Student: Which surface of the target, a DUF4406 domain-containing protein, does this nanobody cover?

The target sequence is MPVYVSGPMSKRKDYNFPKFHAVAAELRAQGKEVVNPAELAHNDDLTKDWSFYVREDLRAMLDCDEIVLLPGWRGSKGARLELRVAKALGMRVTEWA

The starting nanobody is EVQLVESGGGLVQPGGSLRLSCAASGFTLSDYAMSWVRQAPGKGLEWIGTILPDGYTYYNPSLKSLVTISRDNSKNTLYLQMNSLRAEDTATYYCAAEEDYGSPYLYFGMDYWGQGTTVTVSS

In silico complex, binder last:
């Protein structure tokens, strides 16, 4: 039962990837299966429209049963969208301290 | 109902200093990349600088020595300190906020704008 990591990216230094990777590593160390959007192949091409990234991220999220929200998620349009979808899918919601 | 309201504009003599304020409501200012932008009469928009959520601040190189951006998170307020003002600094000054998109999407536009505050530098 995978956990999806959600949070701000585009308006953070280094796309906030180090934070995504650190949280994913900690969750995996707890024995959880993790979907980390900072690891997805779509990140190899940074020239796409927002909808391209949204589609790929949502596809990855559909098999998850928990969403973990990183600090600053309230200021992220993408994280707010993912939370809304997660709630509609009945996923567990956890805010990362 | 995101709102940004600038204040502190007015008439100032050349060589003077001025601090502009931008009060934010409807969101937590420190969750957003916040920018100052100005528009001189009859000219295009000129970016002044940006403060990121983590506090990292960067500026238009041509203005860097004359301006300082800061914020007070307890007041949800952004500031622009301007020094050694010149006639060419006469402009309407806007604060703006940029949404994060939750992806590596490269978008440089401002999503929310204030109404602006006018600064006139005149002897």
């Amino acid at each position: 039962m995978p956990v999806y990591v959600s949070g701000p990216m585009s308006k953070r230094k280094d796309y906030n990837f180090p934070k995504f990777h650190a949280v994913a590593a900690e969750l995996r160390a707890q024995g959880k299966e993790v979907v980390n959007p900072a690891e997805l192949a779509h990140n190899d091409d940074l020239t796409k429209d927002w909808s391209f990234y949204v589609r790929e991220d949502l596809r990855a999220m559909l098999d998850c049963d928990e969403i973990v929200l990183l600090p600053g998620w309230r200021g992220s349009k993408g994280a707010r969208l993912e939370l809304r979808v997660a709630k509609a899918l009945g996923m567990r919601v956890t805010e990362w301290a | 109902e995101v709102q940004l309201v600038e204040s502190g504009g007015g008439l100032v003599q050349p060589g003077g200093s001025l601090r502009l304020s931008c009060a934010a409501s409807g969101f937590t200012l420190s969750d957003y990349a916040m920018s100052w932008v100005r528009q001189a009469p009859g000219k295009g928009l000129e970016w002044i600088g940006t403060i990121l959520p983590d506090g990292y601040t960067y500026y238009n190189p041509s203005l860097k020595s004359l301006v300082t951006i800061s914020r007070d998170n307890s007041k949800n307020t952004l500031y622009l300190q301007m020094n050694s003002l010149r006639a060419e600094d006469t402009a309407t000054y806007y604060c703006a906020a940029e949404e994060d998109y939750g992806s590596p999407y490269l978008y440089f536009g401002m999503d929310y704008w204030g109404q602006g505050t006018t600064v006139t530098v005149s002897s």

Tutor: It covers the target's loops around P8 to Y15, L46 to D49 and G75 to S76, plus helical W50, Y53, K77 and R80. Numbering runs sequentially along each chain, not by an antibody scheme. All structures and outcomes here are computed predictions, not measurements. Each mutant is built on and compared with the reference, the best design so far.

Student: How would you classify the predicted effect of P53D with S103T?

Tutor: Affinity-enhancing in the model, so this becomes the reference. In CDR2, P53 rests against the target's R12, whereas D53 forms a salt bridge with it. In CDR3, T103 keeps serine's contacts with target S10 and Y53, adding packing and a hydrogen bond to W50. Either mutation could supply the gain.

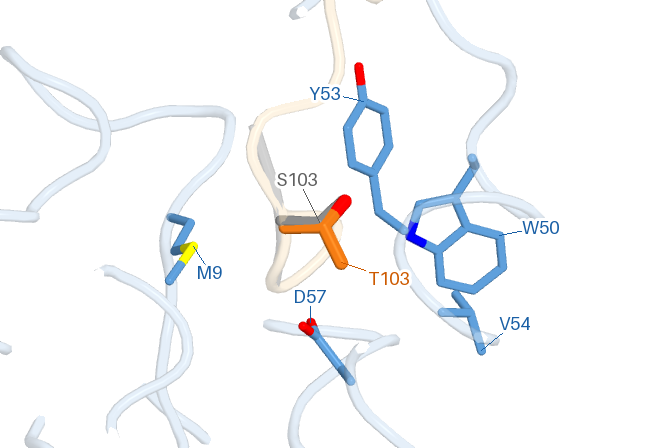
S103T beside target M9, W50, Y53, V54 and D57, with the old side chain gray, the new one orange and target residues blue. The close-ups each come from a single predicted structure, whose polar contacts are dashed; the description keeps to bonds found in a majority of the models.

Student: What happens to predicted affinity with Y101H and P104Y?

Tutor: It is computed to fall sharply. In the reference's CDR3, Y101 lies against target W50 and K77, and P104 against Y15, F17, N43, L46 and Y53. The mutant cannot be placed reliably, so crowding by the new tyrosine is only a guess.

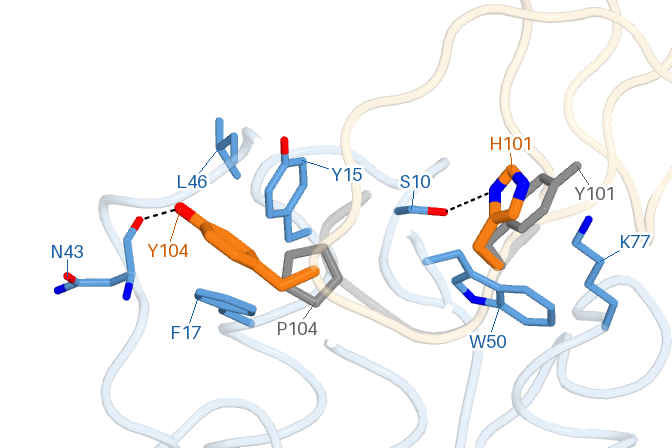
P104Y and Y101H with target S10, Y15, F17, N43, L46, W50 and K77.

Student: Would P104I with D111E strengthen the modelled grip?

Tutor: Yes, predicted binding strengthens, and both mutations carry forward. I104 meets the same largely hydrophobic patch as proline, perhaps filling it better. Later in CDR3, D111 only grazes target K11, while the longer E111 forms a salt bridge with target R80, which the binder's E99 gives up.

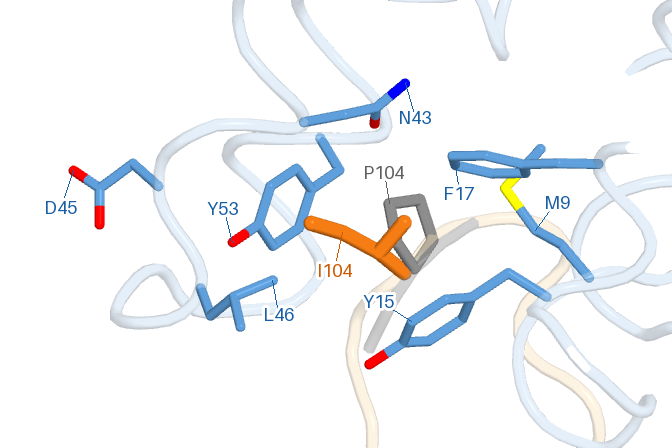
P104I with target M9, Y15, F17, N43, D45, L46 and Y53.

Student: Would you expect D53P with I104P to loosen the hold?

Tutor: Yes, the predicted hold loosens greatly. Restoring both prolines removes the salt bridge from position 53 to target R12 and the contact from position 104 to target Y53. Both losses plausibly matter, but their shares are unknown.

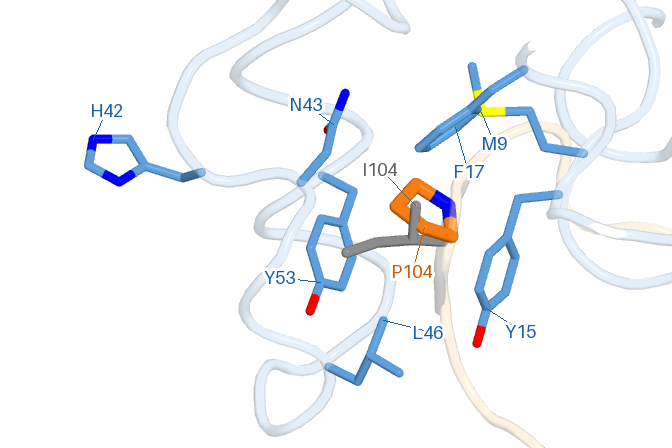
I104P with target M9, Y15, F17, H42, N43, L46 and Y53.

Student: Does D100Y with G102H sacrifice predicted binding strength?

Tutor: Yes, heavily in the model, which finds no dependable placement. In CDR3, D100 hydrogen-bonds to target S76 and the backbone of M9, S10 and K11, while the binder's G102 bonds to S76 through its backbone. Tyrosine probably cannot replace that compact carboxylate, and histidine adds bulk nearby.

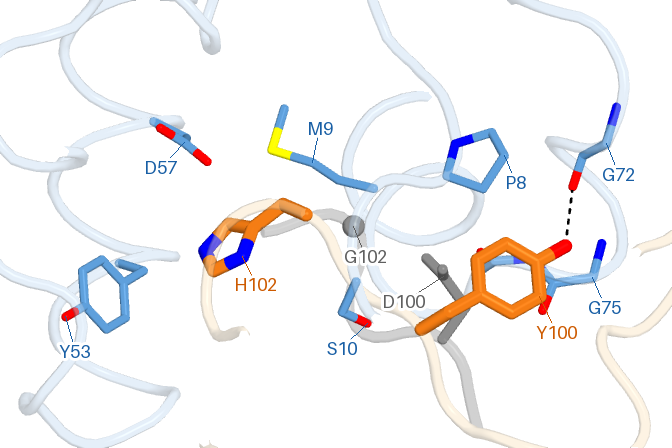
D100Y and G102H with target P8, M9, S10, Y53, D57, G72, G75 and S76.

Student: Is Y101F with T103R predicted to be affinity-enhancing, affinity-reducing or neutral?

Tutor: Strongly affinity-reducing, by prediction. F101 retains tyrosine's contacts. T103 sits against target W50 and Y53; R103 leaves W50 and reaches M9, L40, N43 and D57, forming a salt bridge with the last. Meanwhile the binder's E99 and G102 lose backbone hydrogen bonds, and I104 loses target Y53. Accommodating arginine may distort the loop, though the pair leaves that unproven.

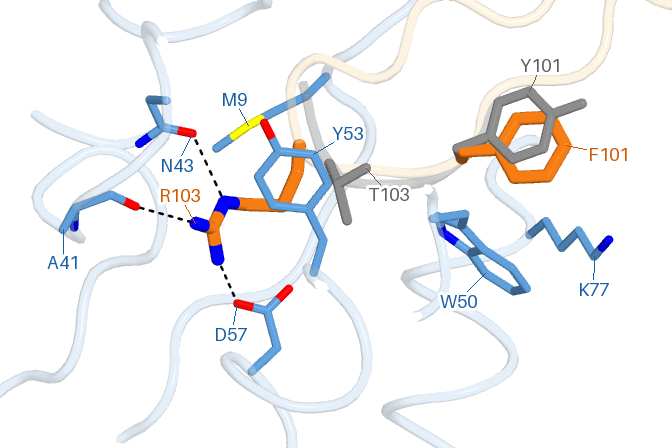
T103R and Y101F with target M9, A41, N43, W50, Y53, D57 and K77.

Student: Where does computed affinity go with E99Q and Y105Q?

Tutor: Predicted affinity drops steeply. E99 has a salt bridge to target K77 and a backbone hydrogen bond to K11; neutral Q99 merely packs against K77. Also in CDR3, Q105 keeps tyrosine's neighbours, target W50 and Y53, but loses D49. The missing charge and aromatic surface may both count.

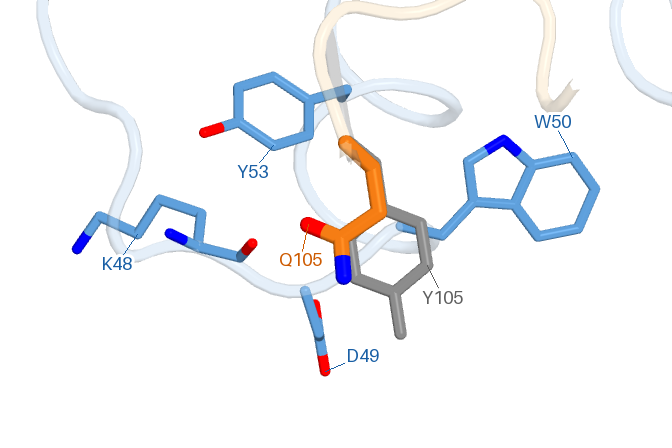
Y105Q with target K48, D49, W50 and Y53.

Student: Would S30W with D100L give a stronger predicted grip?

Tutor: No, the modelled grip is far weaker, with no trustworthy binding arrangement. S30 in CDR1 has no consistent target contact. Leucine cannot make D100's side-chain hydrogen bonds to the target loops, which seems the likelier cause, although tryptophan could contribute.

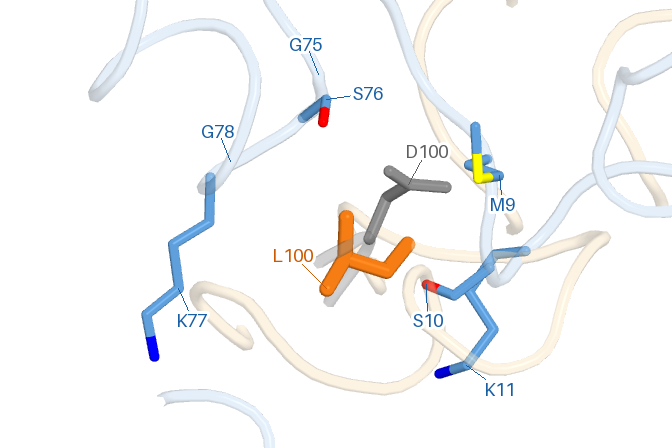
D100L laid onto the reference's pose, with target M9, S10, K11, G75, S76, K77 and G78.

Student: Is D53E expected to loosen the hold?

Tutor: Yes, the computed hold is much looser. E53 still pairs with target R12 and adds G72, and the binder's D54 gains a salt bridge to target K19. However, the binder's D31 loses target R12 and G72, and its L52 loses target K13. The extra methylene may displace these neighbours, so matching charge is apparently not enough.

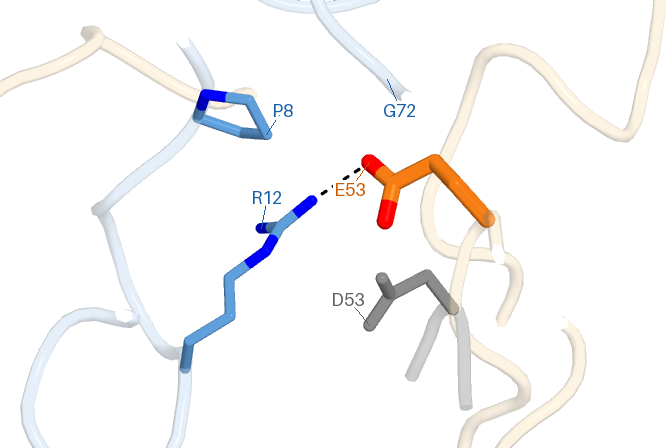
D53E with target P8, R12 and G72.

Student: Do G102Y and F108K cost any predicted strength?

Tutor: Yes, a great deal of modelled strength goes. G102 bonds through its backbone to target S76, while F108, also in CDR3, only brushes target K11. A ring replacing glycine may not fit, and lysine brings positive charge to a basic surface. The mutant's placement is too uncertain to check either idea.

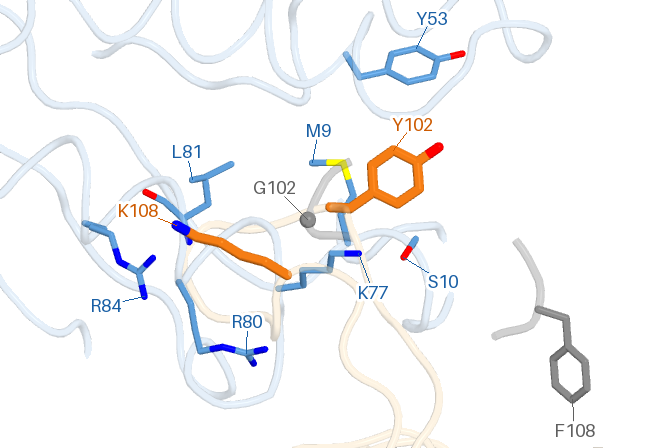
G102Y and F108K laid onto the reference's pose, with target M9, S10, Y53, K77, R80, L81 and R84.

Student: How do the predictions classify A33G?

Tutor: As affinity-reducing, in the model. A33 in CDR1 skims target K11, while G33 skims R12. The binder's E98 loses its salt bridge to K11, and D100 stops packing against that lysine. Alanine's methyl group may help organise these contacts indirectly.

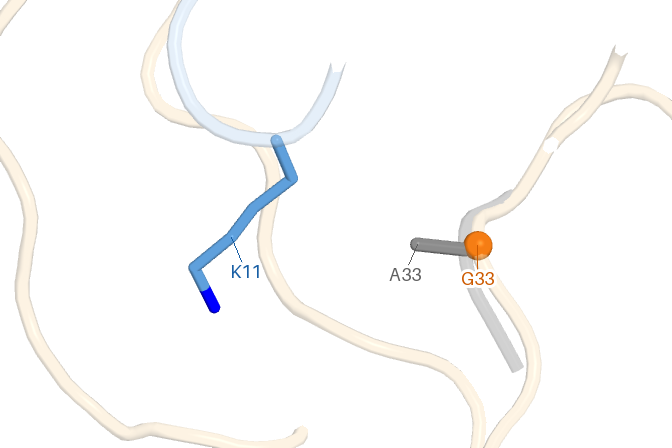
A33G with target K11.

Student: What happens to modelled affinity with Y32E and D100E?

Tutor: It is predicted to fall a long way. In CDR1, Y32 leans on target G75, while D100 bridges the target loops around S10 and S76. Glutamate keeps aspartate's charge but may be too long for that network, and losing the ring at 32 could also hurt. No convincing complex emerges to show the new contacts.

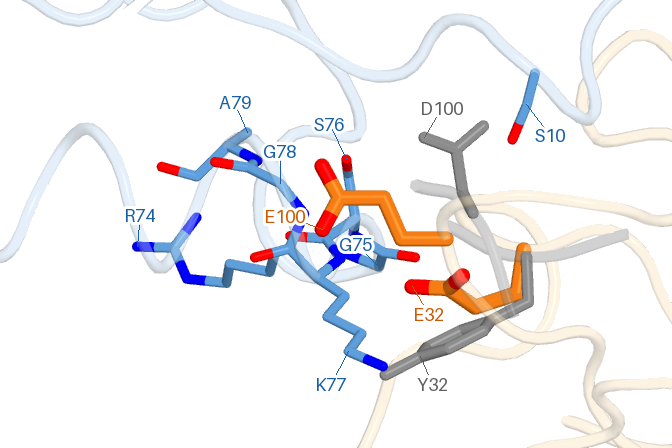
D100E and Y32E laid onto the reference's pose, with target S10, R74, G75, S76, K77, G78 and A79.

Student: Would G102M with T103V strengthen the computed grip?

Tutor: No, the predicted grip weakens. M102 trades glycine's bond to target S76 for packing against S6, G7, F20, P37, G78 and E82. V103 keeps target Y53 but loses threonine's contact with W50 and backbone bond to S10. The binder's E99 and Y101 also lose backbone bonds, so the added packing seemingly fails to repay the lost polar contacts.

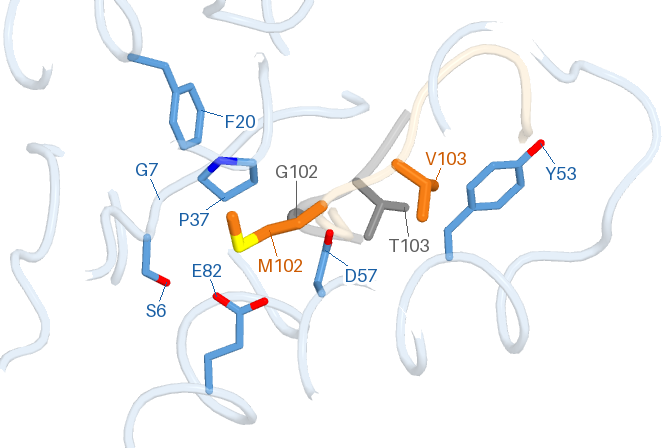
G102M and T103V with target S6, G7, F20, P37, Y53, D57 and E82.

Student: Would you expect a looser hold with L106R?

Tutor: No, the modelled hold tightens, and this mutant becomes the reference. L106 in CDR3 rests against target S10. R106 keeps that contact, hydrogen-bonds to the S10 backbone and lies against target Y15. Arginine probably suits the spot because its long side chain offers both packing surface and hydrogen-bond donors.

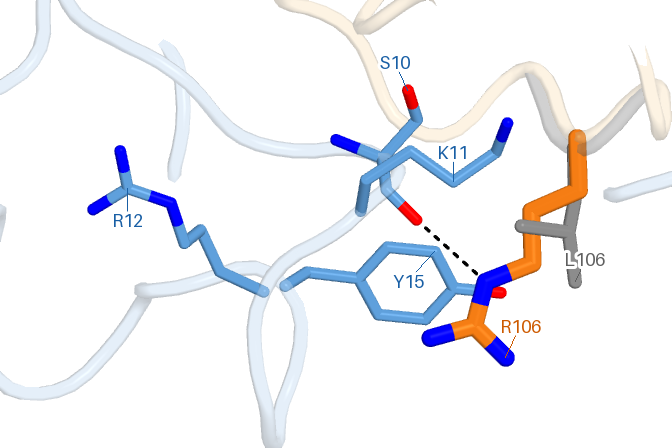
L106R with target S10, K11, R12 and Y15.

Student: Does Y32F sacrifice predicted strength?

Tutor: No, computed strength is roughly preserved, and the reference keeps Y32. Either ring sits against target G75, although the binder's E99 stops packing against target K77 in the mutant. The tyrosine hydroxyl appears to contribute little.

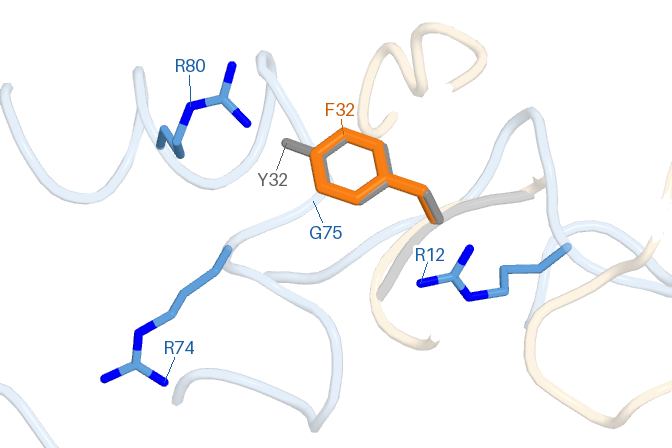
Y32F with target R12, R74, G75 and R80.

Student: How would you classify the modelled effect of E111D?

Tutor: It is predicted to be strongly affinity-reducing. E111 forms a salt bridge with target R80, whereas the shorter D111 just grazes K11. The binder's E99 switches its salt bridge from target K77 to R80. Glutamate's reach at 111 apparently lets the binder engage both basic residues at once.

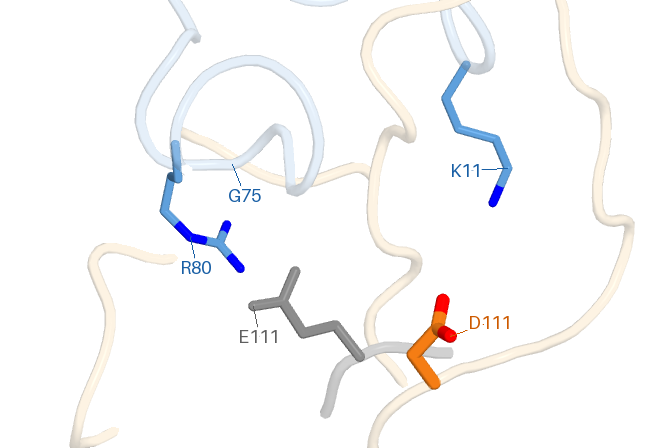
E111D with target K11, G75 and R80.

Student: Which design comes out best overall?

Tutor: The reference carrying P53D, S103T, P104I, L106R and D111E. It is predicted to bind far better than the start, with moderate confidence in its modelled interface.

Its sequence is EVQLVESGGGLVQPGGSLRLSCAASGFTLSDYAMSWVRQAPGKGLEWIGTILDDGYTYYNPSLKSLVTISRDNSKNTLYLQMNSLRAEDTATYYCAAEEDYGTIYRYFGMEYWGQGTTVTVSS

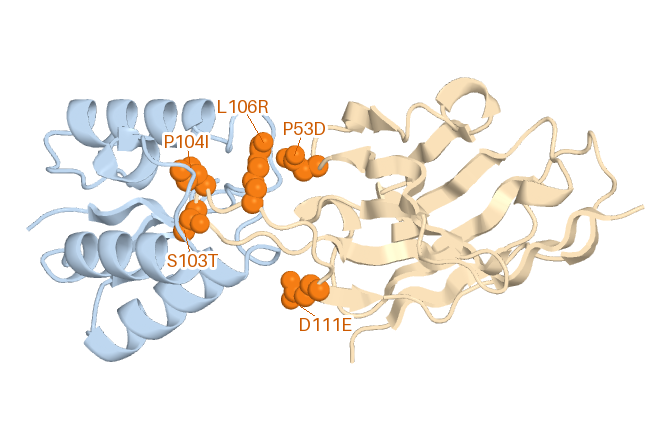
The whole final complex, with the target pale blue, the binder pale orange and side chains that differ from the start as orange spheres.

Student: What does this target want from a binder?

Tutor: The predictions favor a CDR3 anchored by D100 between the target's S10 and S76 loops, with glycine at 102. Every mutant that replaces either fares worse, though each carries a second mutation. Around that anchor they favor acidic side chains facing the target's basic ones: D53 to R12, E98 to K11, E99 to K77 and E111 to R80. Length matters too, with aspartate preferred at 53 and glutamate at 111.

For packing, they favor Y101, T103 and Y105 around target W50, I104 on the patch including F17 and L46, and R106 against S10 and Y15. Binder position 32 accepts tyrosine or phenylalanine, and 33 prefers alanine to glycine. More tentatively, since the evidence comes from paired mutations, they argue against bulk at 102, arginine at 103, proline or tyrosine at 104, and removing the charge at 99.